# A minibinder against ribonuclease P protein component

The target is the ribonuclease P protein component from a Clostridiales bacterium.

Target sequence: MKINTIRENHLFTRTYKKGKTSVQKPLVVYFLKDSRRSTGLRVGLTVNKKLGGAVERNRVRRILREAFRTIVLAYPELQQSGGLMIIVARSAAFGSQVKTQDMTVALKRALENLGLV

Starting binder sequence: DVERLRRLVEEFKKLLAEVIESGQDEALAQEALRVFKEIQDIIDKHPDDPDYQKLMDLVMRAFPAVIAGGDYEEPFRALQQESDDVLRLIEQ

The two are predicted to dock like this:
């Protein structure tokens, strides 16, 4: 499965400013619909360096990617949503008991609140 | 709108401080999001006004950083220290 990523800083800024937002305990999701994008959904995963050391941040990034992949496999139409999505880890994501399943549940709830799944 | 904008910005600063103090409490973050969107709605009516856009920049730097819990100190300080002067310019 290929995940089309956001690479441009101005697209991150635009999504933060204009996107719909859902806040969950371990993460926040920003989504900006863009019907002009023929390539479908583009996703940015963000883990701020102040939240933890490199090992912990890499673990949280891996958990986020696994959660996103799980949801896309269950809801393949999500890739066709046409827009920009930023998924940002919150401090609660760094708890030692937080597993991929916890992140997947939170991400699914956020996407349900945004009307994407 | 200008008087409401000042009240919203003051409420926003208070909510962000409470989010920080609570360790990014989810309910407080949700409340800060609602106020953020109200500020955004007002500012969006003035897309070419540089003072409104300056205020949006201050708010936009602070909000995502505080909600996530990282690198928020400088943008939050800037919001607290500069927003009143920007609001005075808007009120002229």
């Amino acid at each position: 499965m290929k995940i089309n990523t956001i690479r441009e800083n101005h697209l991150f800024t635009r999504t933060y400013k204009k996107g719909k937002t859902s806040v969950q305990k371990p993460l926040v999701v920003y989504f900006l619909k863009d019907s002009r994008r023929s390539t479908g959904l583009r996703v940015g995963l963000t883990v701020n360096k102040k939240l933890g050391g490199a090992v912990e941040r890499n673990r949280v990034r891996r958990i986020l990617r696994e959660a996103f992949r799980t949801i896309v496999l269950a809801y393949p139409e999500l890739q066709q949503s046409g827009g920009l999505m930023i998924i940002v880890a919150r401090s609660a994501a760094f708890g030692s008991q937080v597993k991929t399943q916890d992140m997947t549940v939170a991400l699914k709830r956020a996407l349900e609140n945004l009307g994407l799944v | 709108d200008v008087e409401r904008l000042r009240r919203l910005v003051e409420e926003f600063k208070k909510l962000l401080a409470e989010v920080i103090e609570s360790g990014q409490d989810e309910a407080l973050a949700q409340e800060a999001l609602r106020v953020f969107k109200e500020i955004q709605d007002i500012i969006d009516k003035h897309p070419d006004d540089p003072d409104y856009q300056k205020l949006m920049d201050l708010v936009m730097r602070a909000f995502p950083a505080v909600i996530a819990g990282g690198d928020y100190e400088e943008p939050f300080r800037a919001l607290q220290q500069e927003s009143d002067d920007v609001l005075r310019l808007i009120e002229q």

All structures here are computed, and every verdict on binding comes from a predicted score for the interface rather than from a measurement.

## Binder helix 2 and the loops

The first step, Glu26→Met in binder helix 2, is predicted to impair binding. Neither the starting design nor the variant can be placed reliably on the target, so no contact explains the difference. The starting design remains the incumbent, the best design so far.

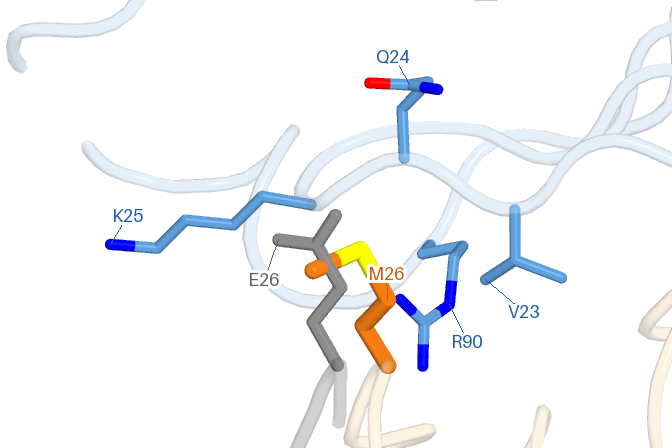
Glu26→Met near target Val23, Gln24, Lys25 and Arg90, with the old side chain in gray, the new one in orange and target residues in blue. The close-ups each come from a single predicted structure, whose polar contacts are dashed; only those that persist from model to model count as bonds in the text.

With Asp25→Thr, in the loop before helix 2, computed binding goes down. The substitution trades a negative charge for a neutral, branched side chain, but both poses are uncertain and the cause is unclear.

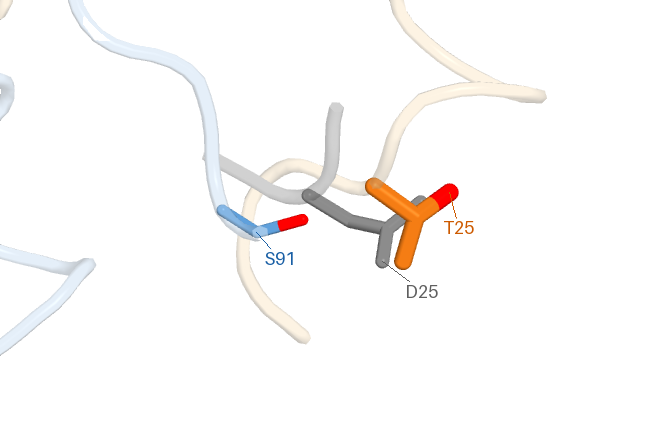
Asp25→Thr near target Ser91, with the old binder laid onto the new pose.

Gly70→Glu, in the binder loop between helices 3 and 4, is inferior by the score. It adds bulk and charge where there was no side chain, and the binder still finds no settled position.

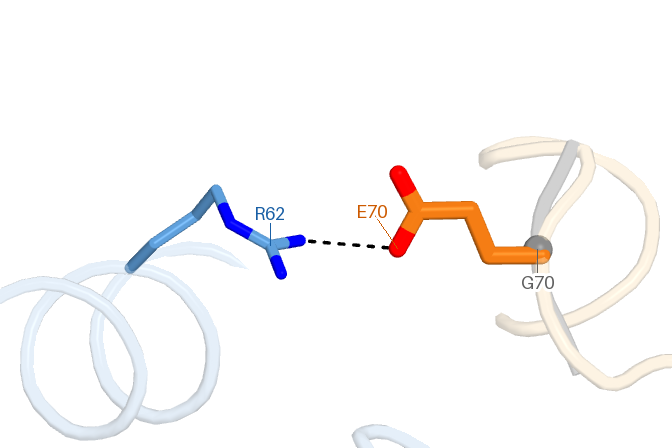
Gly70→Glu near target Arg62, with the old binder laid onto the new pose.

Gly70→His is also predicted to impair binding, again without a trustworthy pose. Two quite different replacements now fall short, which suggests that glycine's small size or backbone freedom matters here.

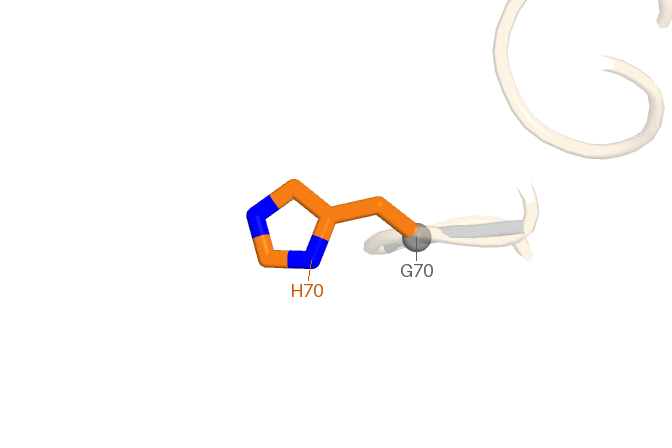
Gly70→His, with the old binder laid onto the new pose and no target residue close enough to draw.

Computed binding goes down with Gln24→Met as well. This binder loop position exchanges a polar amide for a hydrophobic chain, but the docking is too uncertain to say why that costs anything.

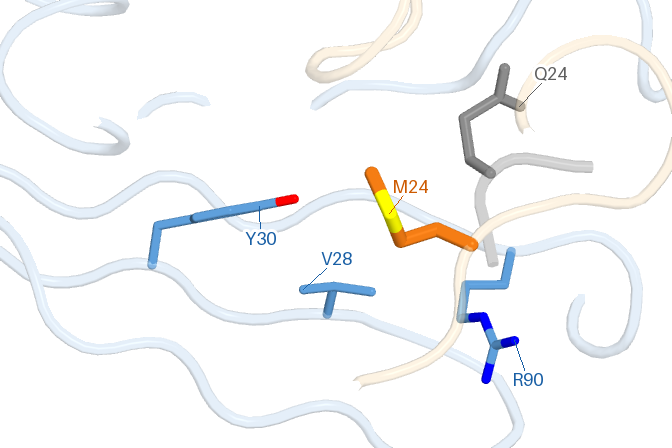
Gln24→Met near target Val28, Tyr30 and Arg90, with the old binder laid onto the new pose.

Glu26→Asn is predicted to improve binding. The binder now has a defined pose, in which Asn26 forms a hydrogen bond with Arg90 in a target loop. Glutamate might seem the natural partner for arginine, but the shorter asparagine may present its oxygen at a better distance. Methionine, tried earlier, has no comparable polar group. The Asn26 design becomes the incumbent.

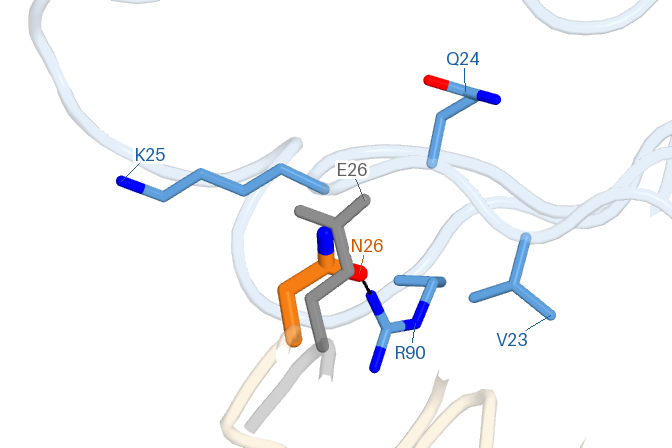
Glu26→Asn beside target Val23, Gln24, Lys25 and Arg90.

## Beside target Arg90 and Lys50

Ala29→Met, about one turn further along helix 2, is far inferior by the score. Ala29 only grazes target Val23 and Arg90, and with methionine the pose becomes unreliable. A light contact need not mean spare room: the longer chain probably crowds the region where Asn26 meets Arg90.

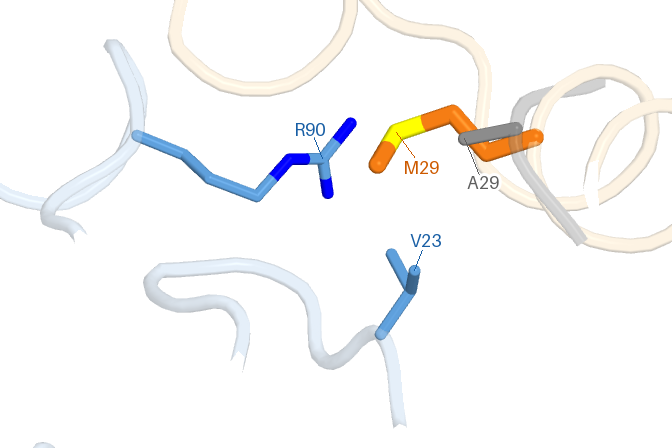
Ala29→Met near target Val23 and Arg90, with the variant laid onto the earlier design's pose.

Computed binding drops steeply with Glu73→Ser in binder helix 4. Glu73 forms a salt bridge with target Lys50, whereas the serine variant has no dependable placement. Serine is short and uncharged, so the lost ion pair is the likely cause.

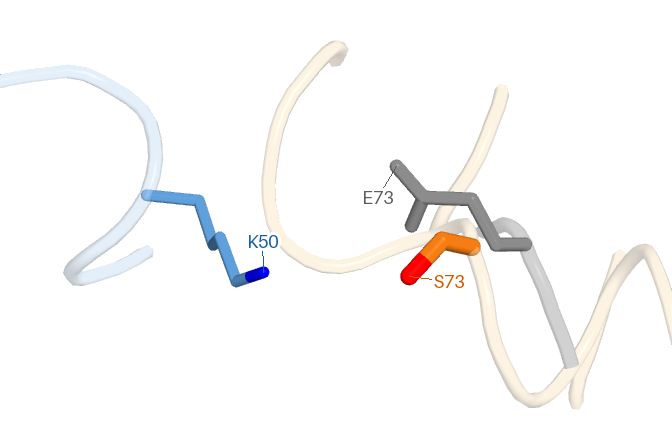
Glu73→Ser beside target Lys50.

Asp71→Pro is predicted to impair binding severely. In the incumbent, this binder loop residue rests against the same Lys50, and with proline the docking is no longer clear. Proline removes a negative charge near the lysine and may also force the loop into an unsuitable shape.

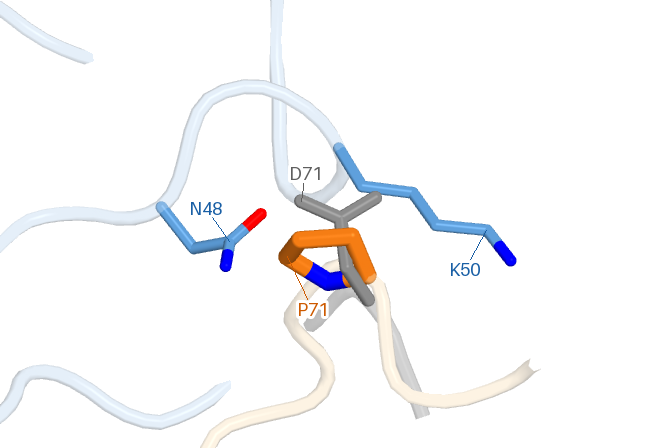
Asp71→Pro near target Asn48 and Lys50.

Asp71→Gly is inferior too, though the score falls less far. The defined pose, with its Lys50 contact, is again lost. Since both a rigid and a flexible replacement fare worse, the aspartate side chain itself seems to matter. The incumbent keeps Ala29, Asp71 and Glu73.

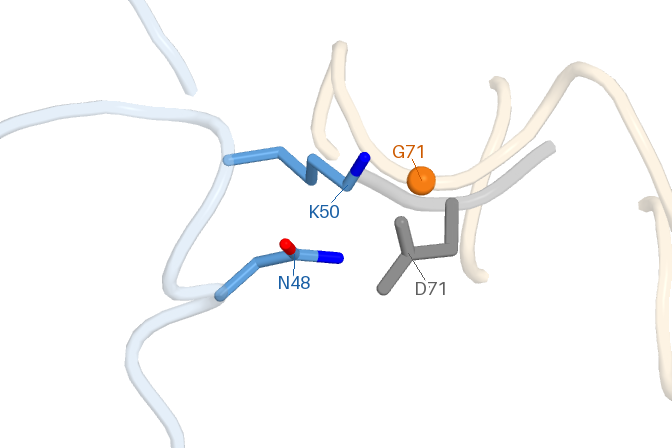
Asp71→Gly near target Asn48 and Lys50.

## From target Tyr16 across the strands

Phe36→Tyr, in binder helix 2, sends computed binding sharply up. The phenylalanine has no consistent contact with the target, while the tyrosine makes a hydrogen bond to the backbone of target Tyr16. The two side chains differ only by a hydroxyl, so the ring can probably stay where it is while the added group reaches a partner. Tyr36 joins Asn26 in the incumbent.

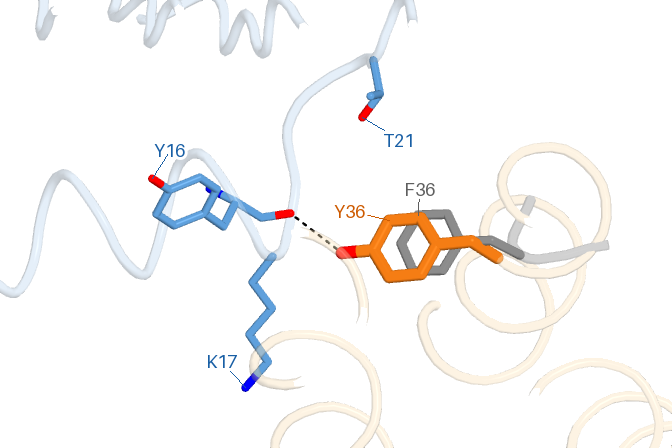
Phe36→Tyr near target Tyr16, Lys17 and Thr21.

The same exchange in binder helix 3, Phe63→Tyr, is predicted to impair binding. Phe63 lies against Tyr30 on a target strand, but Tyr63 only brushes Thr21, Val23 and Tyr30. Here the hydroxyl gains no hydrogen bond to the target and probably pushes the ring off a largely nonpolar surface. The value of a polar group depends on what it can reach.

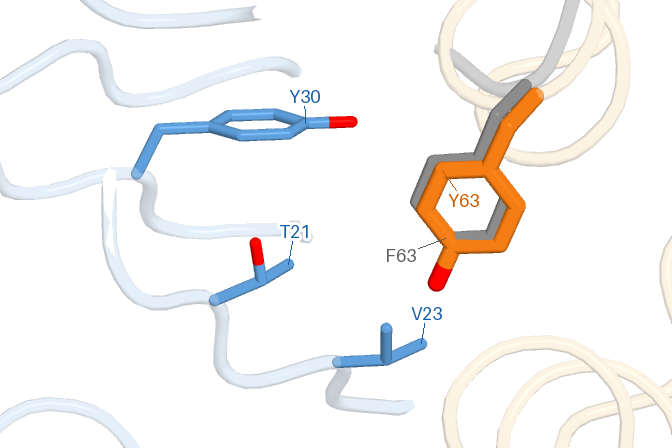
Phe63→Tyr near target Thr21, Val23 and Tyr30.

Gly70→Leu is far inferior by the score. The glycine makes light contact with target Asn48 and Leu51, and with leucine the binder loses its well-defined position. Acidic, aromatic and aliphatic replacements have all fared worse, which fits a loop that needs either very little bulk or a backbone shape that favors glycine.

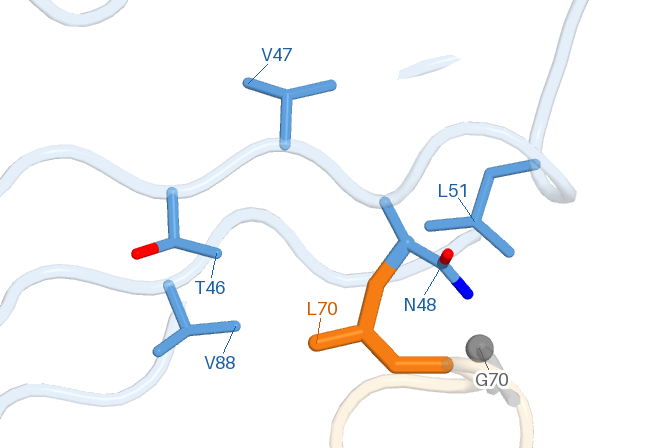
Gly70→Leu near target Asn48, Leu51 and Val88.

Asn26→Glu restores the starting residue, and computed binding falls a long way. Both side chains lie against target Lys25, but only asparagine makes the hydrogen bond to Arg90. Even with Tyr36 present, a negative charge beside two basic residues does not make up for that bond, which supports the idea that geometry decides this position. Asn26 stays.

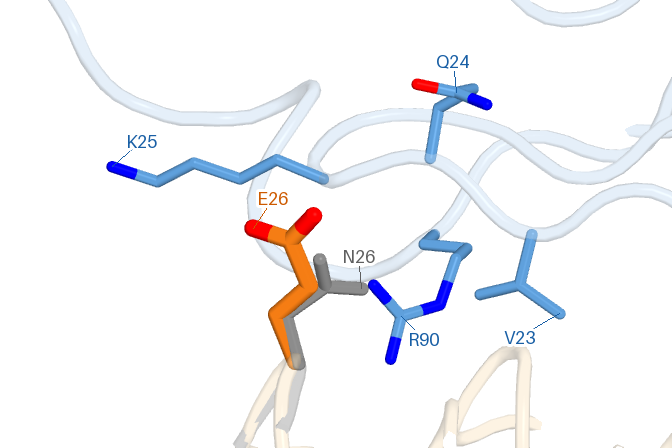
Asn26→Glu beside target Val23, Gln24, Lys25 and Arg90.

## Along binder helices 3 and 4

Pro64→Val, in helix 3, is predicted to improve binding greatly. Both residues sit against target Tyr16 and Tyr30, and the new contacts appear elsewhere. Binder Gln40 gains a hydrogen bond to the backbone of target Gly19, binder Asp57 settles against target Lys17, and binder Phe63 reaches target Thr21.

Proline lacks the backbone NH that a regular helix uses for hydrogen bonding. Valine restores it while keeping a compact hydrophobic side chain, which may let the binder seat more closely along the target. Val64 is carried forward.

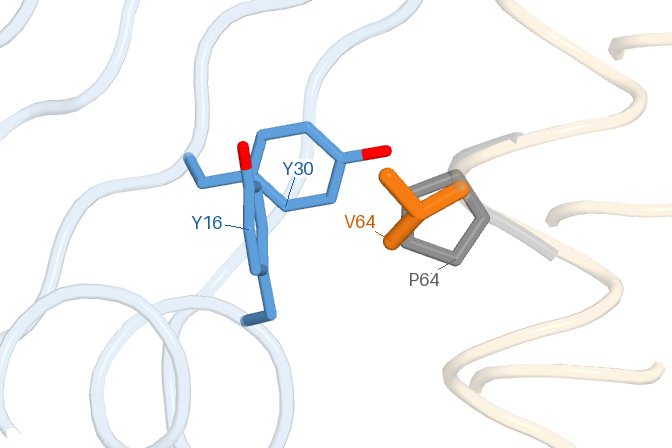
Pro64→Val beside target Tyr16 and Tyr30.

Asp57→Glu, earlier in helix 3, leaves computed binding about level. The longer side chain keeps the salt bridge with target Lys17 but gives up the close packing against it. The charge pair seems to matter more than the exact length, and the incumbent retains Asp57.

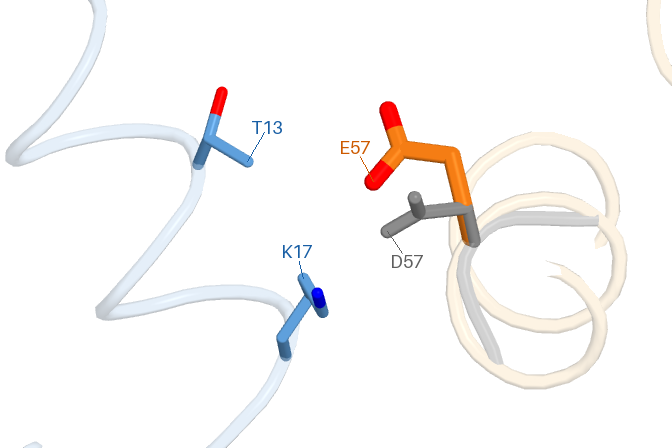
Asp57→Glu near target Thr13 and Lys17.

Glu91→Ala, near the end of binder helix 4, is essentially tied with the incumbent by the score. Neither residue makes a lasting contact with the target, so this charge, unlike that of Glu73, appears dispensable. The substitution is not adopted.

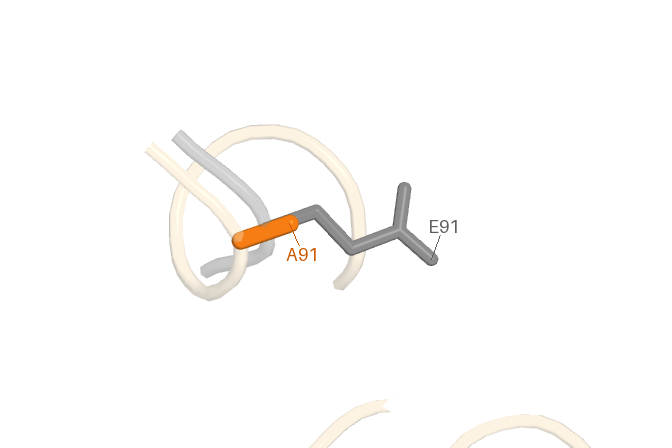
Glu91→Ala, with no target residue close enough to draw.

## What the target wants from a binder

The best design carries Glu26→Asn, Phe36→Tyr and Pro64→Val. Its predicted binding is far better than the starting design's, and its interface is modelled with confidence.

Final binder sequence: DVERLRRLVEEFKKLLAEVIESGQDNALAQEALRVYKEIQDIIDKHPDDPDYQKLMDLVMRAFVAVIAGGDYEEPFRALQQESDDVLRLIEQ

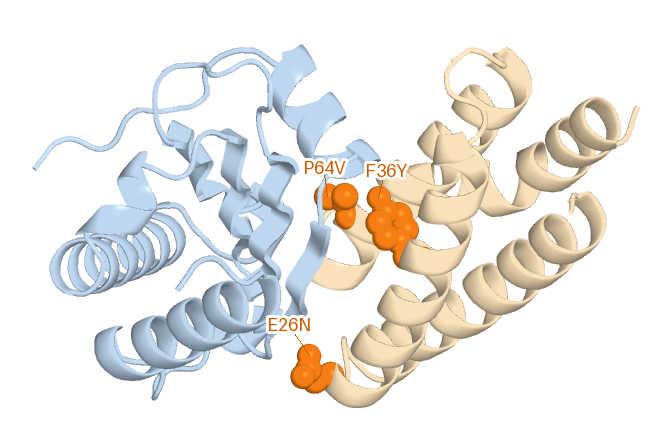
The whole final complex, with the target in pale blue, the binder in pale orange and side chains that differ from the start as orange spheres.

The predictions favor a hydrophobic center over target Tyr16, Thr21, Val23 and Tyr30. Binder Phe63 and Val64 supply it, along with Leu33, Met60 and Ile67, which were not varied. Position 63 does better with a plain aromatic ring, and position 64 with valine than with proline.

Around that center, they favor well-placed hydrogen bonds: a short amide at binder position 26 for target Arg90, and a tyrosine at 36 for the backbone of target Tyr16. In the final model, binder Gln30 and Gln40 also bond to the target's backbone, while the binder's own backbone meets target Arg90 at Gln24 and Ile67, and target Ser91 at Ala68.

Acidic side chains are favored where they meet the target's lysines. Binder Glu73 pairs with Lys50, and binder Asp71 lies against that lysine while hydrogen bonding to target Asn48. Either aspartate or glutamate at binder position 57 serves target Lys17, and binder Asp44 pairs with target Lys18, though that pair was not tested.

The predictions argue against added bulk at binder Ala29 and Gly70, a hydroxyl at 63, removing the acids at 71 and 73, and glutamate or methionine at 26. On this basic target surface, opposite charge appears to help only when the side chain is positioned to use it.